Client: The target is a nuclear transport factor 2 family protein. The binder is a nanobody, numbered sequentially along the chain shown.
Target: MYSLILLTIVDNEQCHEHKKRNPTQHIVNINIQSMNEISLNSENYIKIENVIRRYLDILYKGDIDLIEKVFLKEATVNSVTDGKIISIDMVGFRERIATRSSPESSGEKRDDKIIMIDISSPTTAMARVECMILKNHYTDYLSLIKVNEKWGIISKVFHMNPET
Starting nanobody: QVQLQESGGGLVQAGGSLRLSCKASGIILRDYGNTWYRQAPGKERELVALIREDGSTETVDSVKGRFTISRDNVQNTVYLEMNNLKPEDTAVYYCNALHPFTFGRYWGQGTQVTVSS
Every structure and binding effect discussed here comes from computation, not from a laboratory measurement.

Client: The first candidate carries G33->N. G33 is in CDR1 and makes only slight contact with the target's T99. What does asparagine do there?

Consultant: It is predicted to bind much worse, so the parent sequence stays as it is. The model gives no dependable placement for the complex, so N33's contacts can't be read. Glycine has no side chain, and the added bulk may not fit.

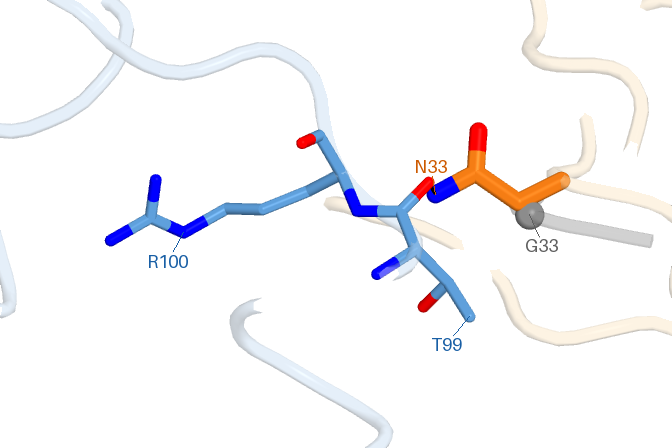
G33->N in the binder, old side chain gray and new one orange, with target residues T99 and R100 in blue. Here and below, any dashes link polar atoms that lie close in one sampled model; only those that persist from model to model count as bonds in the text.

Client: What about a smaller change at the same place, G33->A, again beside the target's T99?

Consultant: Predicted affinity is again much lower, and the parent sequence keeps G33. This complex has no reliable modelled placement either. Alanine adds just a methyl group, so even slight bulk may be unwelcome here.

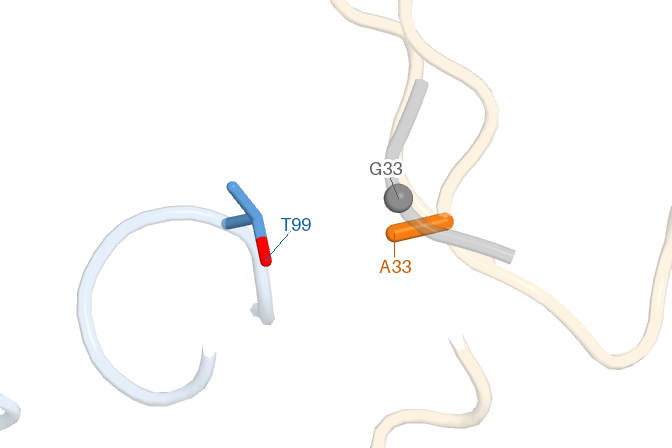
G33->A in the binder, with target residue T99.

Client: Next is L98->H in CDR3. L98 rests against the target's E95 and R96. Can histidine replace it?

Consultant: The modelled interaction gets much weaker, and L98 stays. Histidine's contacts are unresolved. A likely reason is that its polar ring is a poorer substitute for leucine's greasy side chain against E95 and R96.

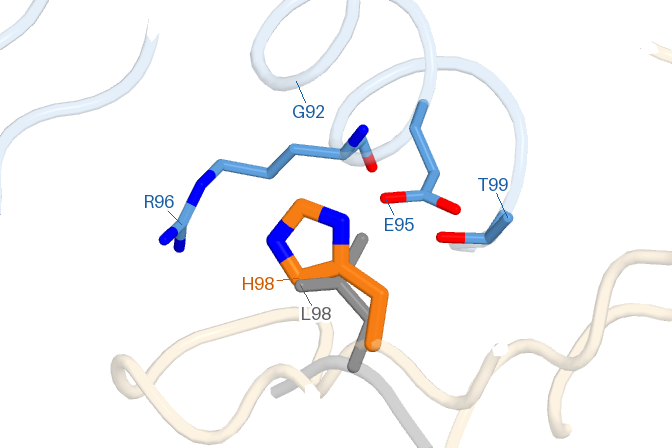
L98->H in the binder, with target residues G92, E95, R96 and T99.

Client: P100->L is also in CDR3. P100 touches the target's R100, and its backbone hydrogen-bonds to R96. What happens with leucine?

Consultant: Predicted binding is improved, and L100 joins the parent sequence. Leucine keeps both of those contacts, while the binder's F101 now also reaches the target's N136. That neighbouring contact may help, but the contacts don't fully explain the gain.

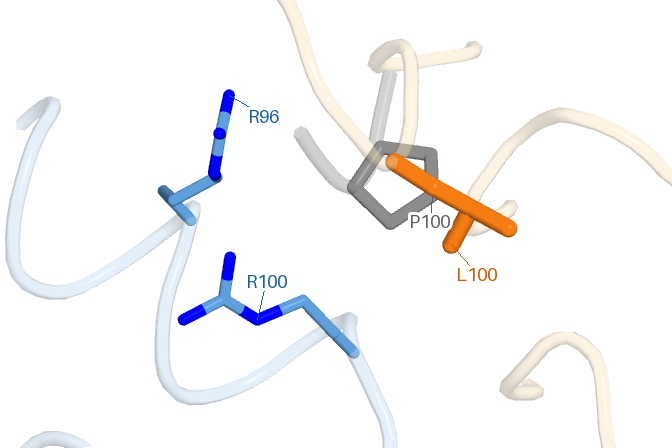
P100->L in the binder, with target residues R96 and R100.

Client: Now F103->L. F103 sits deep in the CDR3 contact, against the target's V77, I86, I88, R96 and F158. Does it matter that leucine is smaller and not aromatic?

Consultant: It is predicted to bind much better, and L103 is carried forward. Leucine keeps all those neighbours, adds N78, and its backbone hydrogen-bonds to R96. Around it, L98 gains contact with T99, and the backbones of H99 and G104 bond to R96, while those of L100 and F101 no longer do. Leucine's compact aliphatic chain probably suits this largely greasy pocket better than a phenyl ring.

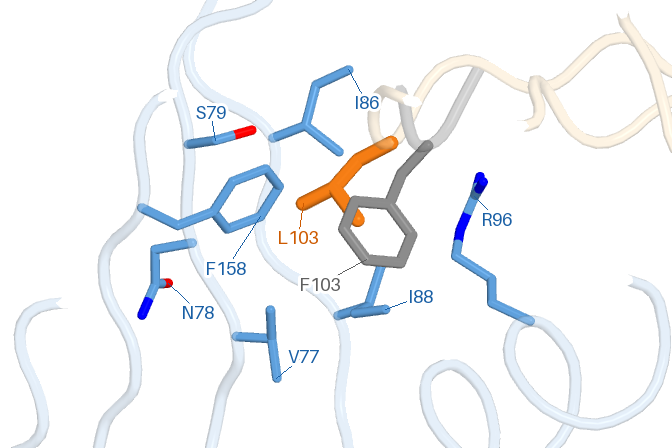
F103->L in the binder, with target residues V77, N78, S79, I86, I88, R96 and F158.

Client: Back to position 100, with L100->W. L100 lies against the target's R100. Would a large aromatic ring cover it better?

Consultant: Predicted affinity is much lower, so L100 remains. W100 still meets R100, but other contacts go: E53 with S101, F101 with L134, and H99's backbone bond to R96. The binder's R105 also comes near R96, which has the same charge. The ring's size may be what disturbs its neighbours.

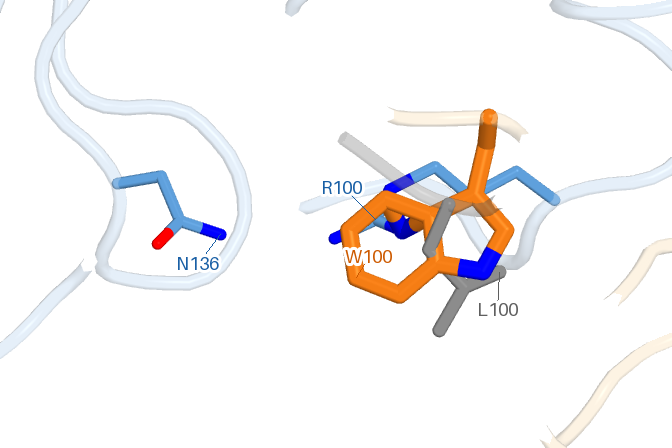
L100->W in the binder, with target residues R100 and N136.

Client: G104->I gives a bare CDR3 position a greasy side chain. G104 contacts the target only through a backbone hydrogen bond to R96. Is the extra surface useful?

Consultant: Predicted binding is essentially unchanged, and the parent sequence keeps G104. I104 retains the backbone bond and touches T81. That added contact seems to bring little by itself.

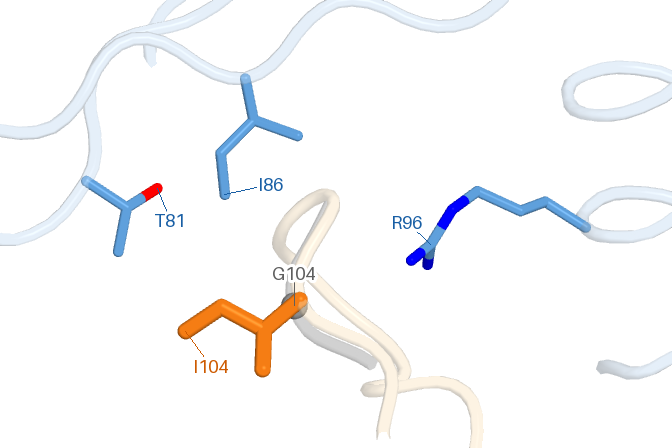
G104->I in the binder, with target residues T81, I86 and R96.

Client: The next candidate combines E53->H + F101->V + L103->V + G104->P. E53, in CDR2, hydrogen-bonds to the target's S101. F101 meets L134, N136 and M160, L103 fills the greasy pocket, and G104's backbone bonds to R96. How does the set fare?

Consultant: It is predicted to bind far worse, and none of the four is kept. With no trustworthy placement, the new contacts are unknown. Both valines are smaller than the residues they replace and may fill less space, but the loss can't be pinned on any one change.

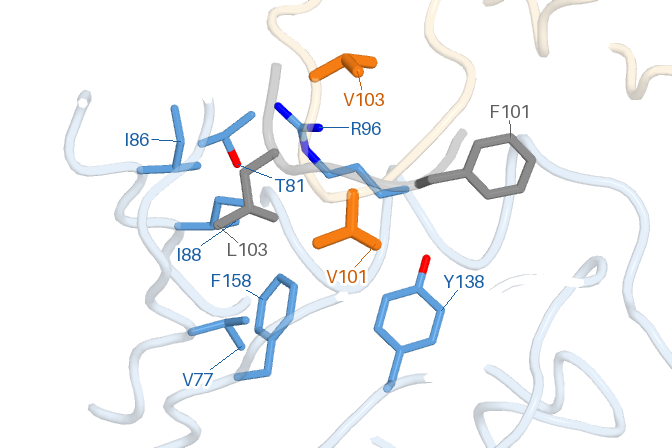
L103->V and F101->V in the binder, with target residues V77, T81, I86, I88, R96, Y138 and F158.

Client: Another set is I51->Y + N96->G + L98->Y + F101->W. I51 and N96 only graze T99 and E95 respectively. L98 touches E95, R96 and T99, and F101 meets L134, N136 and M160. Do larger aromatics help?

Consultant: The modelled interaction gets much weaker, so the parent sequence is unchanged. The complex again lacks a settled placement. Three of the changes add bulk, which may crowd the interface, but the candidate doesn't show which one matters.

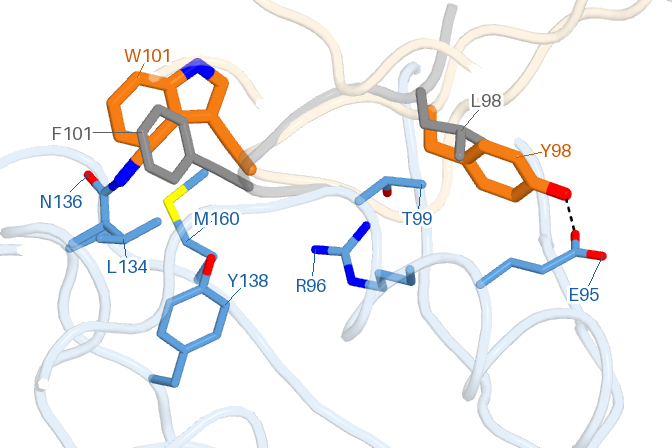
F101->W and L98->Y in the binder, with target residues E95, R96, T99, L134, N136, Y138 and M160.

Client: E53->Y tests that CDR2 position alone. E53's side chain hydrogen-bonds to both the side chain and the backbone of the target's S101. Can tyrosine take over?

Consultant: Predicted affinity drops sharply, and E53 stays. Tyrosine's contacts can't be read with any confidence. It is bulkier and lacks glutamate's charge, so it may not reproduce the bonding to S101.

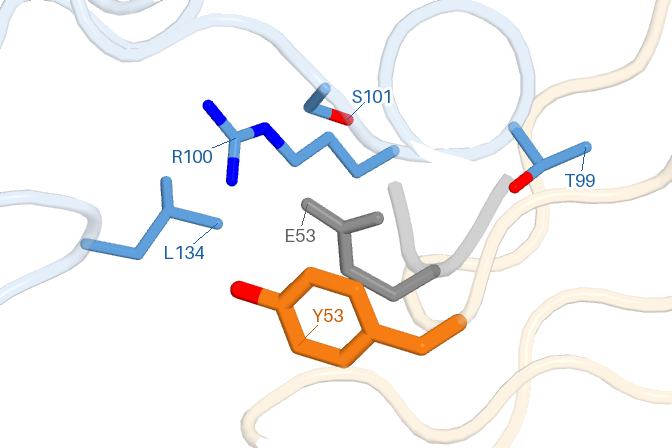
E53->Y in the binder, with target residues T99, R100, S101 and L134.

Client: Then N34->S + L50->E + H99->Y + T102->V. N34 lies near T99, and L50 rests on A98 and T99. The backbones of H99 and T102 bond to R96, and T102 also touches T81. What is the result?

Consultant: Predicted binding is greatly reduced, and all four changes are dropped. No dependable contacts emerge. L50->E puts a charge where a greasy side chain sat, a plausible problem, though the set doesn't isolate it.

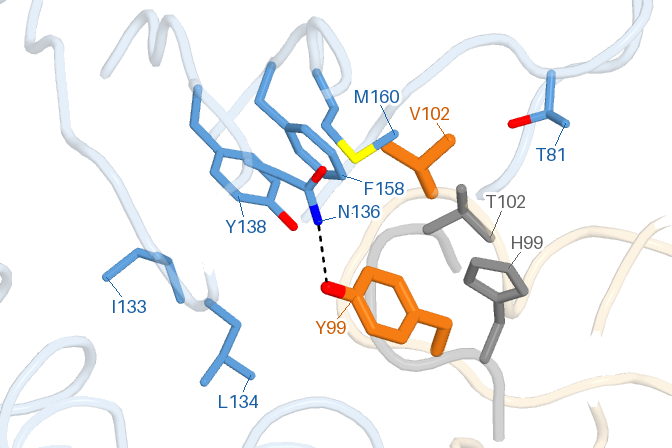
T102->V and H99->Y in the binder, with target residues T81, I133, L134, N136, Y138, F158 and M160.

Client: R105->L removes a charge at the end of CDR3. R105 forms a salt bridge with the target's E95. Is that bridge needed?

Consultant: The candidate is predicted to bind much worse, so R105 stays. L105 finds no lasting partner on the target. N96 picks up a hydrogen bond to E95 and L103 touches S79, but E53 and D54 lose packing against S101, and L103 loses its backbone bond to R96. The missing salt bridge is the likeliest reason.

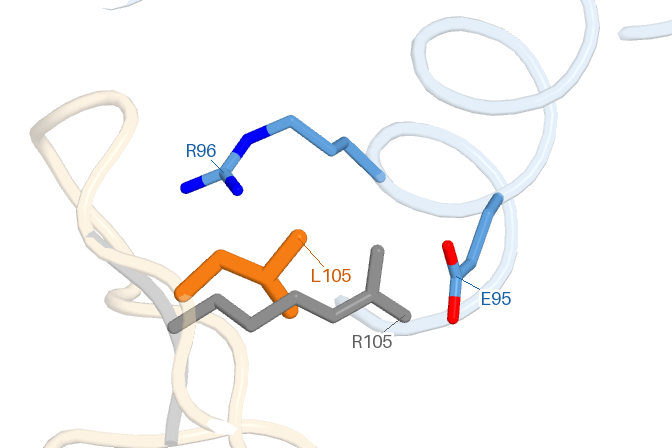
R105->L in the binder, with target residues E95 and R96.

Client: L103->K puts a charge into the pocket formed by the target's V77, N78, I86, I88, R96 and F158. Can lysine settle there?

Consultant: The modelled interaction becomes much weaker, and L103 is retained. K103 keeps its backbone bond to R96, but its side chain now lies against T81 instead of in the pocket. L50 also loses A98, and D54 loses S101. A charged side chain is probably a poor match for such greasy surroundings.

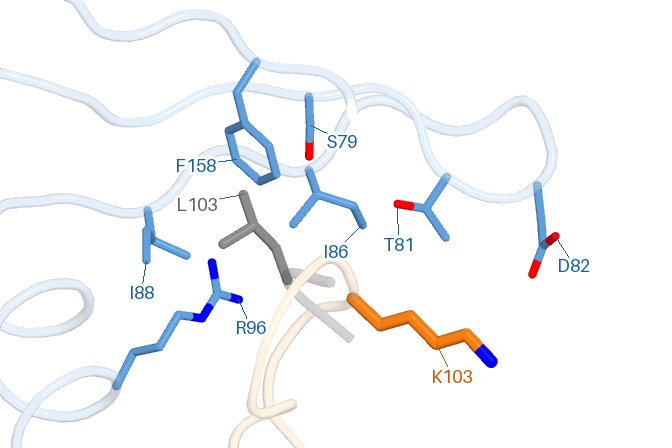
L103->K in the binder, with target residues S79, T81, D82, I86, I88, R96 and F158.

Client: Now R52->L + L98->M + H99->A + T102->I. R52, in CDR2, hydrogen-bonds through its side chain to the backbone of A98 and lies along T99 and R100. L98 touches E95, R96 and T99, T102 touches T81, and the backbones of H99 and T102 bond to R96. What does this set do?

Consultant: Predicted affinity is far lower, and the parent sequence stands. The new contacts are unresolved. Leucine can't make R52's side-chain hydrogen bond, which may contribute, but the four changes can't be separated.

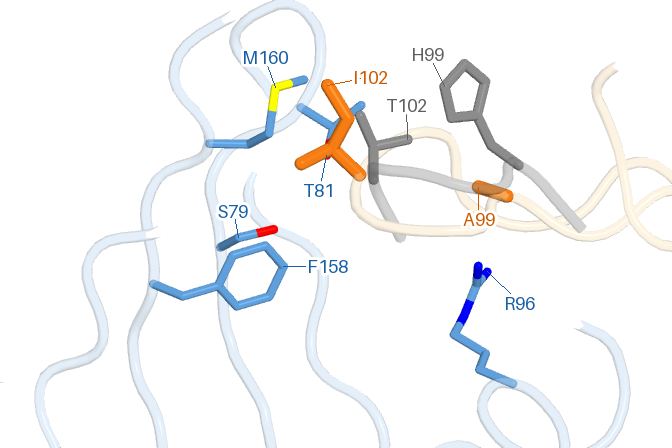
T102->I and H99->A in the binder, laid onto the earlier design's pose, with target residues S79, T81, R96, F158 and M160.

Client: The next candidate is N34->L + G55->R + L98->I + G104->L. N34 only brushes T99, and G55, in CDR2, has no lasting contact. L98 meets E95, R96 and T99, and G104's backbone bonds to R96. Does this combination work?

Consultant: Predicted binding is improved, and all four changes enter the parent sequence. L104 touches T81 and I86, and I98 keeps E95 and R96 but not T99. L34 and R55 have no lasting target contact, and the backbone bonds from 103 and 104 to R96 disappear. L104's greasy contacts may help, but no single change can take the credit.

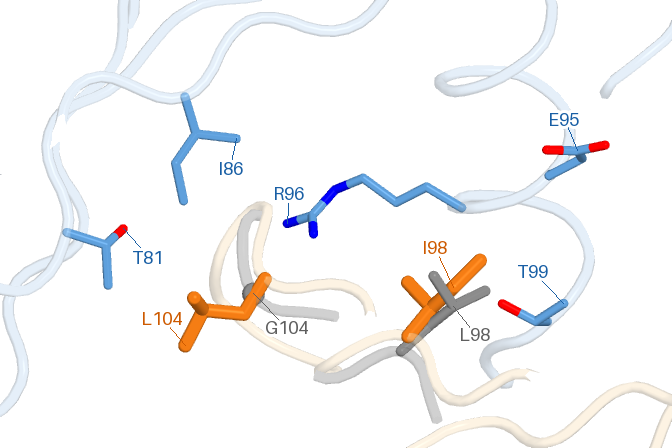
L98->I and G104->L in the binder, with target residues T81, I86, E95, R96 and T99.

Client: Which sequence is the overall best, then?

Consultant: It is this last one, with N34->L, G55->R, L98->I, P100->L, F103->L and G104->L relative to the start. It is predicted to bind far better than the starting nanobody.
Final nanobody: QVQLQESGGGLVQAGGSLRLSCKASGIILRDYGLTWYRQAPGKERELVALIREDRSTETVDSVKGRFTISRDNVQNTVYLEMNNLKPEDTAVYYCNAIHLFTLLRYWGQGTQVTVSS

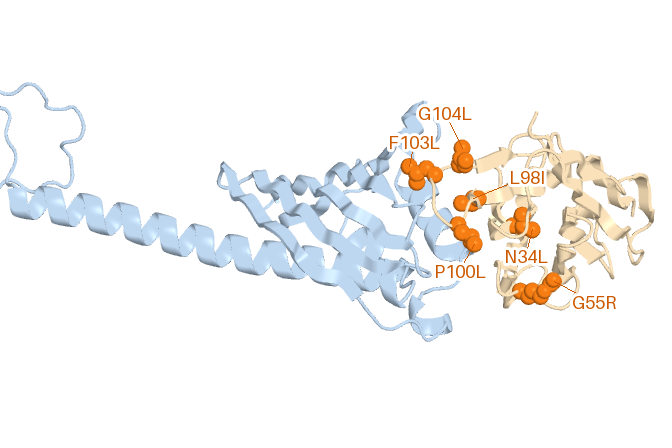
The whole final complex, target pale blue and binder pale orange, with side chains that differ from the start as orange spheres.

Client: What does this target want from a binder?

Consultant: The predictions favor a compact, greasy side chain at 103, in the pocket of V77, I86, I88 and F158. Leucine does better there than phenylalanine, and lysine does badly; valine appears only in a failing set. They also favor keeping R105 for its salt bridge with E95, and E53 for its hydrogen bonds to S101.

At 100, leucine is preferred to both proline and tryptophan. Position 98 seems to want an aliphatic side chain: histidine fails alone, and isoleucine sits in the best design, though methionine fails within a set. At 104, isoleucine alone is neutral, while leucine belongs to a successful set, so its own value is uncertain.

G33 is best left alone, since both larger residues tried there do badly. R52, L50, F101 and T102 make sensible contacts and are worth keeping, but they are changed only within failing sets, so their individual importance is unproven. Above all, avoid bulk at 33, charge at 103, and the loss of charge at 53 or 105.